# Substitutions in an antibody Fv against XisI

A loop glycine, with only backbone to offer a binder, is the most distinctive residue of this site on the bacterial XisI protein. A proline lies along the same loop, and nearby helices mix charged and hydrophobic side chains.

Target: MDRLNEYRQLIRDLIKDHTKVPYKHGDIKFETVFDSESDRYLLMILGRENKRYEHGCLLHVDIINGKIWIQRDGTEEGIATQLVEAGVPKGQIVLGFKSPERRKDTEFAVA

Starting Fv: VH: QITLKESGPTLVKPTQTLTLTCTFSGFSEPFSKIMASWIRQPPGKALEWLALIVIIDRKVNNPSLKSRLTVTKDTSKNQVVLTMTNMDPVDTATYYCARIKGTLRLDYWGQGTLVTVSS VL: DIQMTQSPSSLSTSVGDRVTITCRASQGIDDHLAWYQQKPGKAPKLLIYEISKLQSGVASRFSGSGSGTDFTFTISSLQPEDVATYFCQQGDISTITFGQGTKLEIK

In silico complex, binder last:
């Protein structure tokens, strides 16, 4: 199985796994948005907590130029750590939510 | 300190299915977070990776053997189980289980169990 | 499919000598490179991971270096208890490949 298809499968599985534990309280639901053609993988939260409408992105992972870009990660565990535990090399992971200068201070790729 | 112990038959006839169990003890993390691999070594030969199970129950088998291998976790017994179908004398080897940590390193190994496949 | 090629396949040297074993990957594996020691009749023992990080409880005479596809394992001063077979290992996206091993003996 080629490397990119393994990344796609792993990313989808990790994001789905995060939906197995309820998000906070209220009537908050998870929605996965997987676009394999553009390699955009999102976990959205939406619903109502009391009288307030909640809508946001919990996880946003892209594949760009063969590397995994973490654009948003609101989880406790950290999806970068999970990718490494599943065997993804650190040099294949970019912390997109950090500035390029801040990425130099990590063991992950700058780009 | 984590320990791993392989258990199962030591003699198997050709065509039979091998089932090996790796029992974990002494671990401090939830067993659901334990990641493991099965490795074998024919007498006097190199190590051959068989299968792994990592986070979120993600399983991967060695492509050369993949249709013969099944790996599962039994959280009620703290066990990782390998099933290997259609055994053949060339499958005679010492079978190890090992714990996986980040970067897929194998930081703790069981003592191994020799499985002989003969008539 | 990533192949790991170790060199040499066997090595005989003297106590106190510097030992060098090399491992080459068929493609880049970043820092997912580990080294194991295996004594006869025993399970392998992890010595080095992430190219150069020493596993807890492992003697400081063992070290690793390299990058990209070329990696080196070194024993700075060989001890009698270091007689063993040494393996390199890669892990890339849930696959594991071992080198064929280097048998180290004392003259």
């Amino acid at each position: 199985m080629d490397r990119l298809n393994e990344y796609r499968q792993l990313i989808r599985d990790l994001i789905k796994d995060h939906t197995k534990v309820p998000y906070k309280h209220g009537d908050i639901k998870f929605e996965t948005v997987f676009d394999s053609e553009s390699d955009r993988y999102l976990l959205m939260i939406l619903g109502r907590e009391n009288k307030r409408y909640e809508h946001g992105c919990l996880l946003h992972v892209d594949i760009i130029n063969g590397k995994i870009w973490i654009q948003r990660d609101g989880t406790e565990e950290g999806i970068a750590t999970q990718l490494v535990e599943a065997g993804v090399p650190k040099g294949q992971i970019v912390l997109g939510f950090k500035s390029p200068e801040r990425r130099k201070d990590t063991e992950f790729a700058v780009a | 300190q984590i320990t791993l112990k392989e258990s199962g038959p030591t003699l198997v006839k050709p065509t039979q299915t091998l089932t090996l169990t790796c029992t974990f003890s002494g671990f401090s993390e939830p067993f659901s977070k334990i990641m493991a691999s099965w490795i074998r070594q024919p007498p006097g030969k190199a190590l051959e990776w068989l299968a792994l199970i990592v986070i979120i129950d993600r399983k991967v088998n060695n492509p050369s053997l993949k249709s013969r291998l099944t790996v599962t976790k039994d959280t009620s017994k703290n066990q990782v189980v390998l099933t290997m179908t259609n055994m053949d004398p060339v499958d005679t080897a010492t079978y190890y289980c090992a714990r996986i940590k980040g970067t897929l390193r194998l930081d703790y190994w069981g003592q191994g169990t020799l499985v002989t496949v003969s008539s | 499919d990533i192949q790991m090629t170790q060199s040499p396949s066997s090595l005989s040297t003297s106590v106190g000598d510097r030992v060098t074993i090399t491992c080459r990957a068929s493609q880049g594996i970043d820092d997912h490179l580990a080294w194991y020691q295996q004594k006869p009749g025993k399970a392998p023992k992890l010595l080095i991971y992430e190219i150069s990080k020493l596993q807890s409880g492992v003697a400081s005479r063992f070290s690793g270096s390299g990058s990209g596809t070329d990696f080196t394992f070194t024993i700075s001063s060989l001890q009698p208890e270091d007689v063993a077979t040494y393996f390199c290992q890669q892990g890339d996206i849930s696959t594991i490949t071992f080198g064929q091993g280097t048998k180290l003996e004392i003259k």

All structures and outcomes here are computed, and none has been checked by experiment. Numbering is sequential along each chain.

In the starting model, the heavy-chain CDR-H2 loop lies against the target's helices, while light-chain Ile93 makes a backbone hydrogen bond to that glycine, target Gly87. Each trial modifies the baseline, meaning the best design so far, and is compared with it. Substitutions carry forward only where stated.

## Trial 1: heavy-chain Met35 to Lys and Arg58 to Lys

With both lysines in place, predicted affinity falls sharply. Originally, Met35 rests against target Glu85, while Arg58 forms a salt bridge with target Glu6 and touches Leu10. The variant cannot be placed reliably on the target, so its contacts cannot tell us which substitution is responsible.

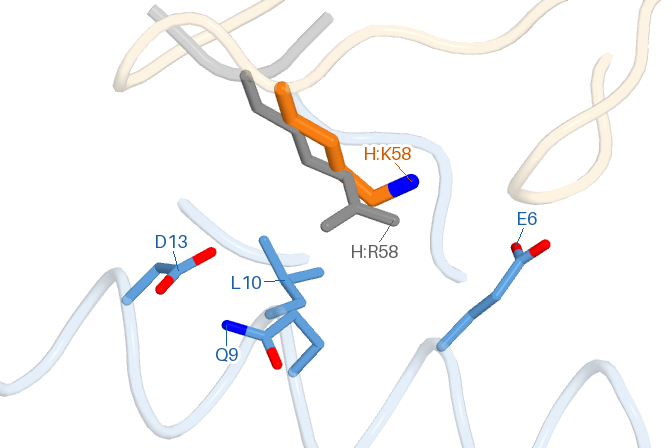
Heavy-chain Arg58 to Lys, with the old side chain gray, the new one orange, and target Glu6, Gln9, Leu10 and Asp13 blue. These views use one predicted model apiece and draw its polar contacts as dashes; only those that persist from model to model count as bonds in the text.

## Trial 2: light-chain Thr95 to Gly

The Gly95 variant outperforms the baseline in modelled binding and replaces it. Neither residue at this CDR-L3 position keeps contact with the target, and heavy-chain Ile55 loses target Gln82, so contacts do not explain the gain. Glycine may let the loop settle more comfortably.

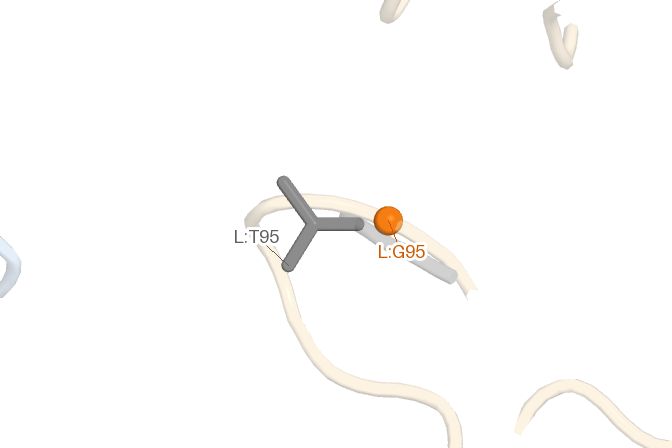
Light-chain Thr95 to Gly, with no target residue near enough to draw.

## Trial 3: light-chain His32 to Ala and Gly91 to Tyr

The computed verdict on this pair is strongly destabilizing for binding. Ala32 keeps histidine's contact with target Pro89 but loses Gly87, which the new tyrosine only grazes. The Fv also shifts, perhaps because an aromatic ring is hard to fit where glycine stood.

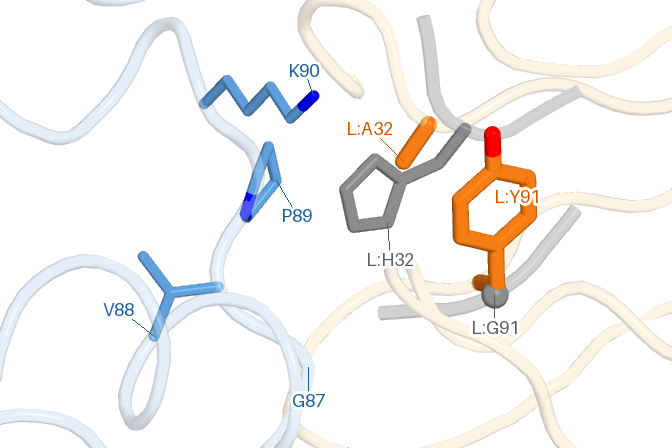
Light-chain His32 to Ala and Gly91 to Tyr, beside target Gly87, Val88, Pro89 and Lys90.

## Trial 4: light-chain Gln27 to Pro and Asp30 to Tyr

Predicted engagement strengthens, and both CDR-L1 substitutions join the baseline. Where Asp30 touches only target Pro89, Tyr30 covers target Pro89, Gly91 and Gln92 and hydrogen-bonds to Gln92. Pro27 gives up a faint contact with target Arg3. A broad ring plausibly suits this surface, though this trial alone cannot assign credit.

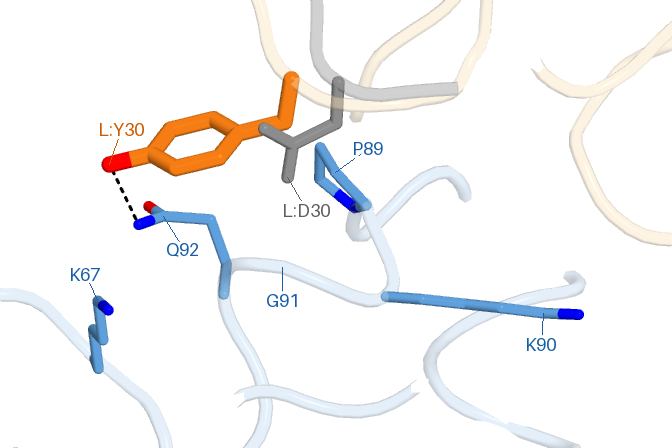
Light-chain Asp30 to Tyr, beside target Pro89, Gly91 and Gln92.

## Trial 5: heavy-chain Ile55 to Val and Gly102 to Ala

These substitutions have no clear effect on predicted binding. Val55 keeps target Glu85 and Ala86 and adds Gln82, while Ala102, like glycine, only brushes target Val84 and Glu85. Light-chain Tyr30 trades target Gly91 for Arg3. Such conservative changes seem to leave the fit comparable.

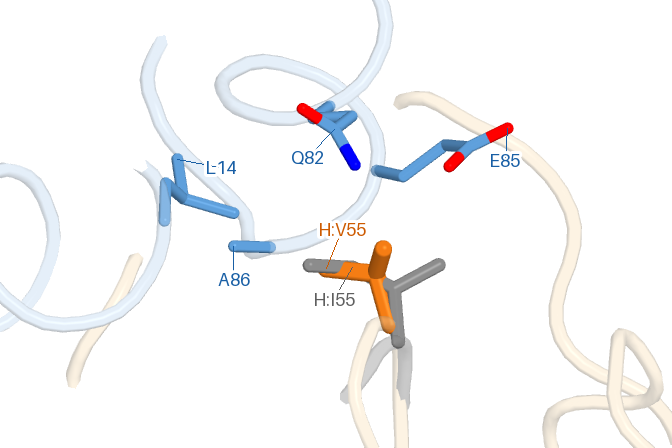
Heavy-chain Ile55 to Val, near target Leu14, Gln82, Glu85 and Ala86.

## Trial 6: heavy-chain Lys59 to Arg and light-chain His32 to Gln

This variant ties with the baseline on predicted affinity. Position 59 has no lasting target contact either way. Gln32 stays against target Pro89 and hydrogen-bonds to the Gly87 backbone, but light-chain Asp92 loses its salt bridge to target Arg3. The gain and loss may cancel.

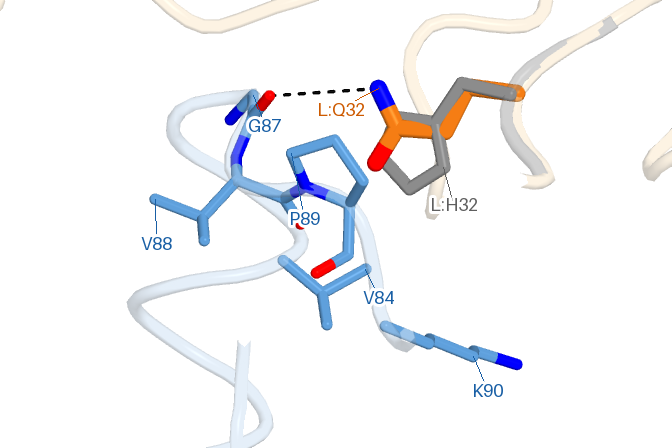
Light-chain His32 to Gln, beside target Gly87 and Pro89.

## Trial 7: heavy-chain Arg58 to Met and light-chain Lys53 to Asn

Computed affinity decreases relative to the baseline. Met58 lies against target Glu6, Gln9 and Leu10 but cannot keep the Glu6 salt bridge, and Asn53 loses the one to target Glu107. The Fv shifts, and light-chain Glu50 parts from target Lys90. New contacts apparently fail to repay the lost charge pairing.

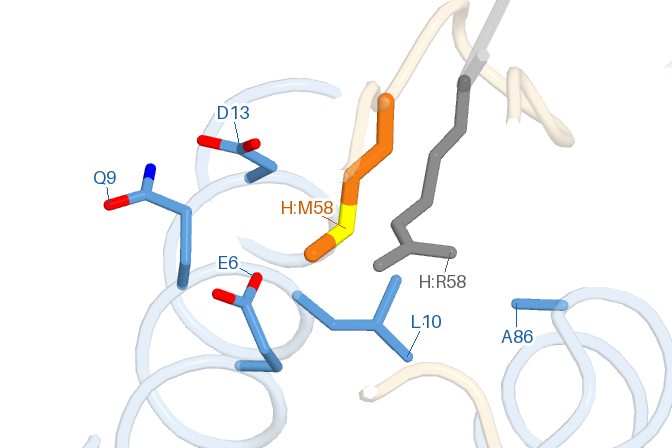
Heavy-chain Arg58 to Met, near target Glu6, Gln9 and Leu10.

## Trial 8: light-chain Asp92 to Tyr

The Tyr92 variant underperforms the baseline in modelled binding. It trades the salt bridge with target Arg3 for packing against Arg3 and Pro89 and a hydrogen bond to Tyr7. Light-chain Ser94 also loses its hydrogen bond to target Glu6, and light-chain Tyr30 loses target Gly91. Negative charge seems more useful here than bulk.

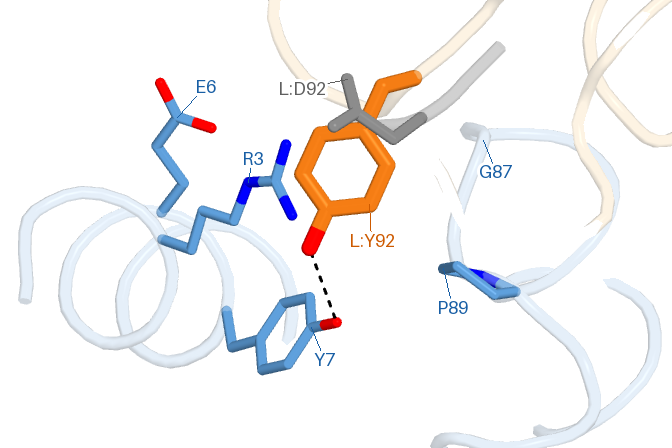
Light-chain Asp92 to Tyr, among target Arg3, Tyr7 and Pro89.

## Trial 9: heavy-chain Ile56 to Asn and light-chain Asp31 to Glu

Together these are predicted to destabilize binding severely. Ile56 spans target Asp13, Leu14 and Asp17, whereas Asn56 reaches only Asp17, albeit with a hydrogen bond. Glu31 keeps its hydrogen bond to the target Lys90 backbone and adds packing. Lost hydrophobic cover on the helix is therefore the likelier cause.

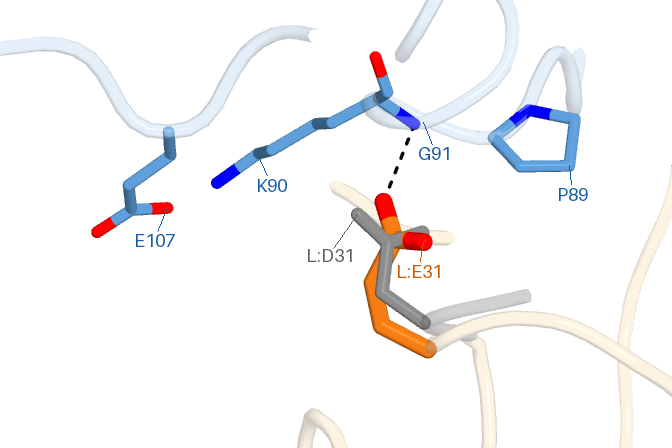
Light-chain Asp31 to Glu, near target Pro89, Lys90, Gly91 and Glu107.

## Trial 10: heavy-chain Arg58 to Pro and light-chain Gly91 to Ala

Modelled engagement weakens greatly. Pro58 forfeits the salt bridge to target Glu6, Ala91 loses a marginal contact with target Gly87, and the Fv repositions. Lost charge, proline's restricted backbone or crowding at the former glycine could each contribute.

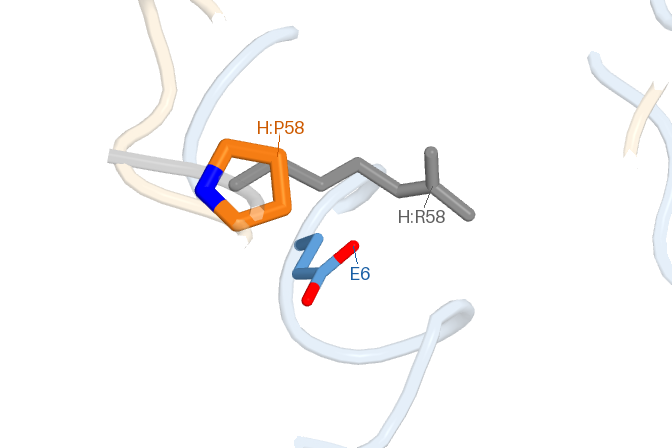
Heavy-chain Arg58 to Pro near target Glu6, with the old binder laid onto the new pose.

## Trial 11: heavy-chain Leu104 to Tyr

Tyrosine here has little effect on predicted binding. It keeps leucine's contact with target Gly87 and adds packing against Ala86, plus a hydrogen bond to that residue's backbone. The contacts do not explain why this richer CDR-H3 interface brings no gain.

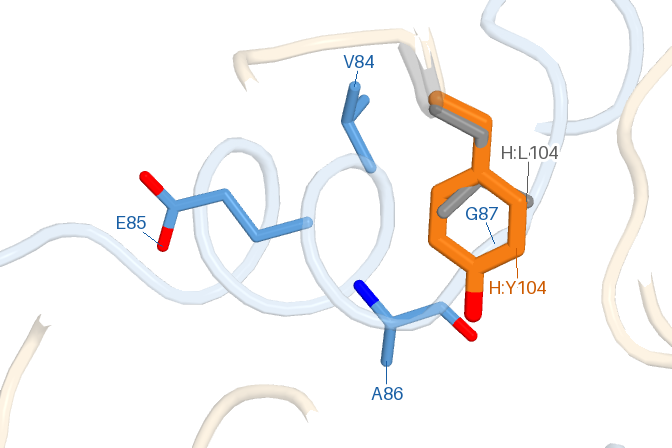
Heavy-chain Leu104 to Tyr, beside target Val84, Glu85, Ala86 and Gly87.

## Trial 12: heavy-chain Met35 to Ser and light-chain His32 to Asn

Against the baseline, this pair finishes about level on computed affinity. Ser35 no longer reaches target Glu85, and Asn32 merely skims target Gly87 where histidine rests on Gly87 and Pro89. Heavy-chain Ile55 regains target Gln82. Neither original side chain appears essential.

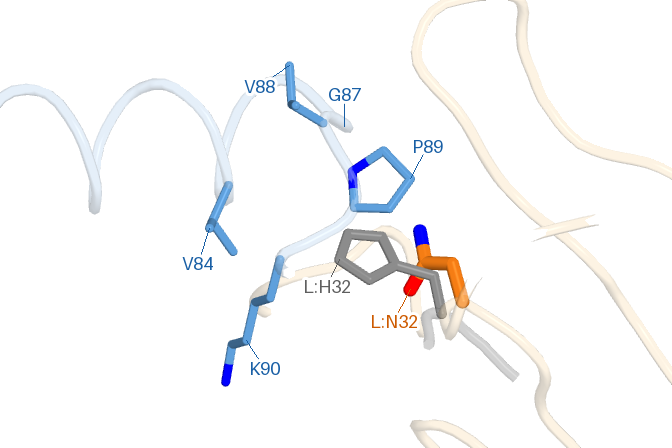
Light-chain His32 to Asn, near target Gly87 and Pro89.

## Trial 13: light-chain His32 to Asn and Ser94 to Leu

Predicted affinity increases, and both substitutions carry forward. Asn32 keeps target Pro89 but loses Gly87. Leu94 replaces serine's hydrogen bond to target Glu6 with packing against Arg3 and Glu6, and light-chain Ile93 also reaches Arg3. Leucine may benefit from the hydrocarbon stems of these charged residues, though it is not tested alone.

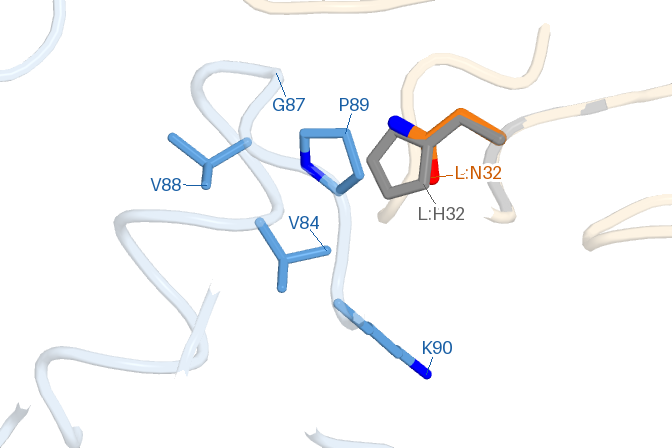
Light-chain His32 to Asn, with target Val84, Gly87, Val88, Pro89 and Lys90.

## Trial 14: heavy-chain Arg58 to Gly and light-chain Tyr30 to Glu

This variant falls far short of the new baseline in modelled binding. Glu30 retains tyrosine's partners, including the hydrogen bond to target Gln92, whereas Gly58 loses the salt bridge to target Glu6. Heavy-chain Ile56 also slips off target Asp13. That points toward the missing arginine without clearing the glutamate.

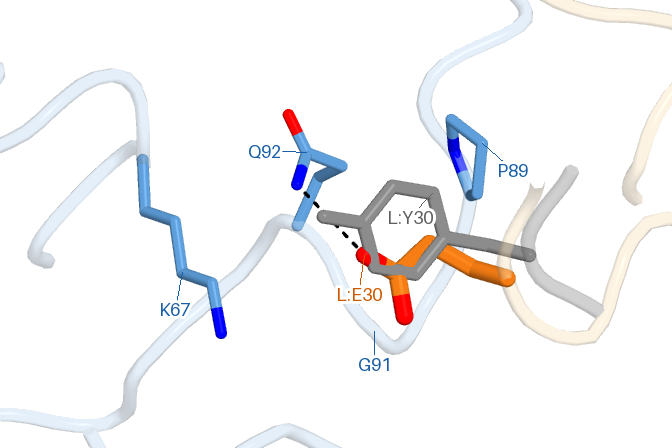
Light-chain Tyr30 to Glu, beside target Pro89, Gly91 and Gln92.

## Trial 15: light-chain Asp92 to Glu

The computed verdict on Glu92 is neutral for binding. Both acids form the salt bridge with target Arg3. Taken with the tyrosine in trial 8, this suggests that charge matters more here than exact length.

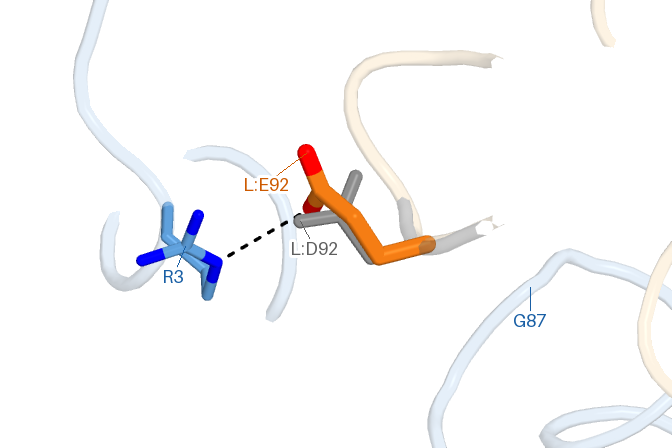
Light-chain Asp92 to Glu, near target Arg3 and Gly87.

## Trial 16: light-chain Pro27 to Gln

With glutamine restored, predicted engagement is essentially unchanged. Gln27 grazes target Arg3, which proline does not, while light-chain Asp31 loses some contacts along target Pro89, Lys90 and Gly91. Since proline appears dispensable, Tyr30 probably accounts for the gain in trial 4.

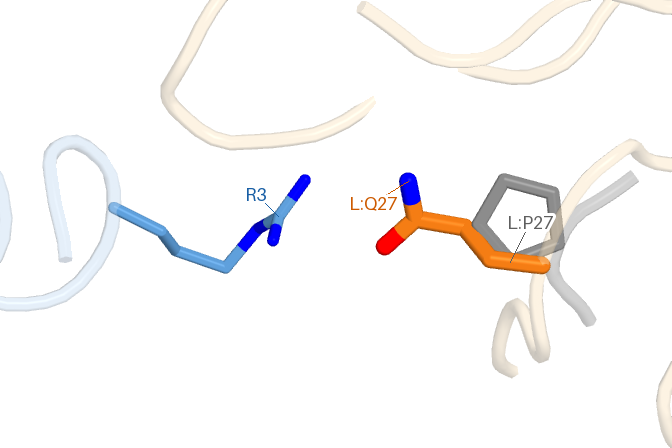
Light-chain Pro27 to Gln, near target Arg3.

## Trial 17: heavy-chain Met35 to Gly

Removing this side chain has no appreciable effect on predicted binding. Its contact with target Glu85 disappears, light-chain Ile93 loses target Leu10, and light-chain Glu50 gains packing against target Lys90. As in trial 12, the methionine seems to contribute little.

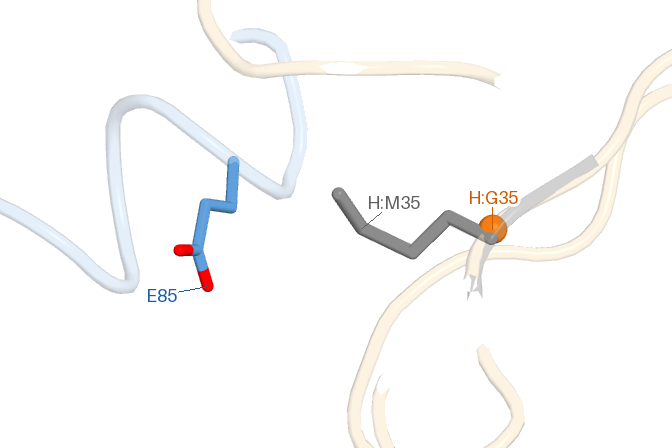
Heavy-chain Met35 to Gly, beside target Glu85.

## Trial 18: heavy-chain Ile56 to Ala and light-chain Tyr30 to Asp

This pair loses to the baseline on predicted affinity. Ala56 scarcely reaches target Leu14 and gives up Asp13 and Asp17. Asp30 keeps target Pro89 but loses Gly91 and Gln92. Both smaller side chains cover less of the target, so either could contribute.

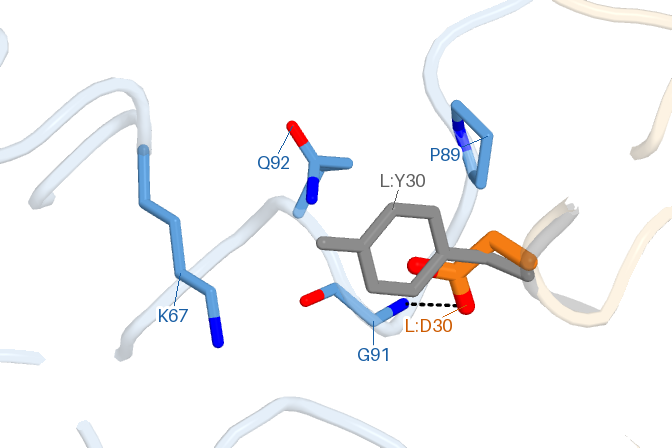
Light-chain Tyr30 to Asp, beside target Pro89, Gly91 and Gln92.

## The final design and what XisI wants

The best design comes from trial 13 and is predicted to bind far better than the start, with a confidently modelled interface. It carries light-chain Gln27 to Pro, Asp30 to Tyr, His32 to Asn, Ser94 to Leu and Thr95 to Gly.

Final Fv: VH: QITLKESGPTLVKPTQTLTLTCTFSGFSEPFSKIMASWIRQPPGKALEWLALIVIIDRKVNNPSLKSRLTVTKDTSKNQVVLTMTNMDPVDTATYYCARIKGTLRLDYWGQGTLVTVSS VL: DIQMTQSPSSLSTSVGDRVTITCRASPGIYDNLAWYQQKPGKAPKLLIYEISKLQSGVASRFSGSGSGTDFTFTISSLQPEDVATYFCQQGDILGITFGQGTKLEIK

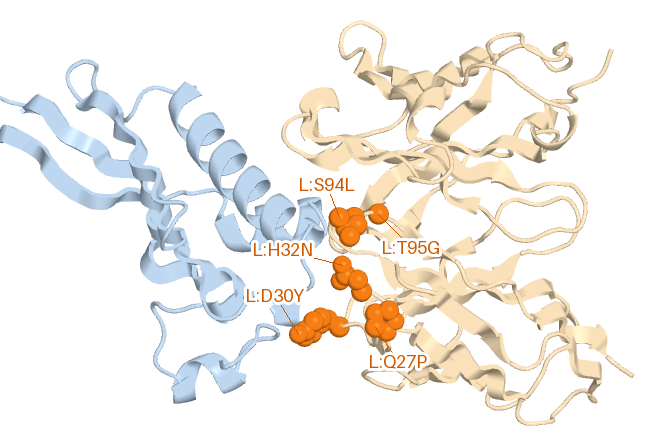
The final complex, with the target pale blue, the binder pale orange and side chains that differ from the start as orange spheres.

The predictions favor complementary charges at the target's first helix: heavy-chain Arg58 facing Glu6, and an acid at light-chain 92 facing Arg3. Along that helix they also favor hydrophobic packing from heavy-chain Ile56 and light-chain Ile93 and Leu94, although Ile93 is never varied. Light-chain Tyr30 appears to suit target Pro89, Gly91 and Gln92, and glycine is preferred to threonine at light-chain 95.

Heavy-chain 35, 55 and 104 and light-chain 27 and 32 tolerate some change. The models argue against replacing heavy-chain Arg58, making heavy-chain Ile56 small or polar, or enlarging light-chain Gly91, though these warnings all rest on paired substitutions. They also discourage trading a salt bridge to this helix for extra packing.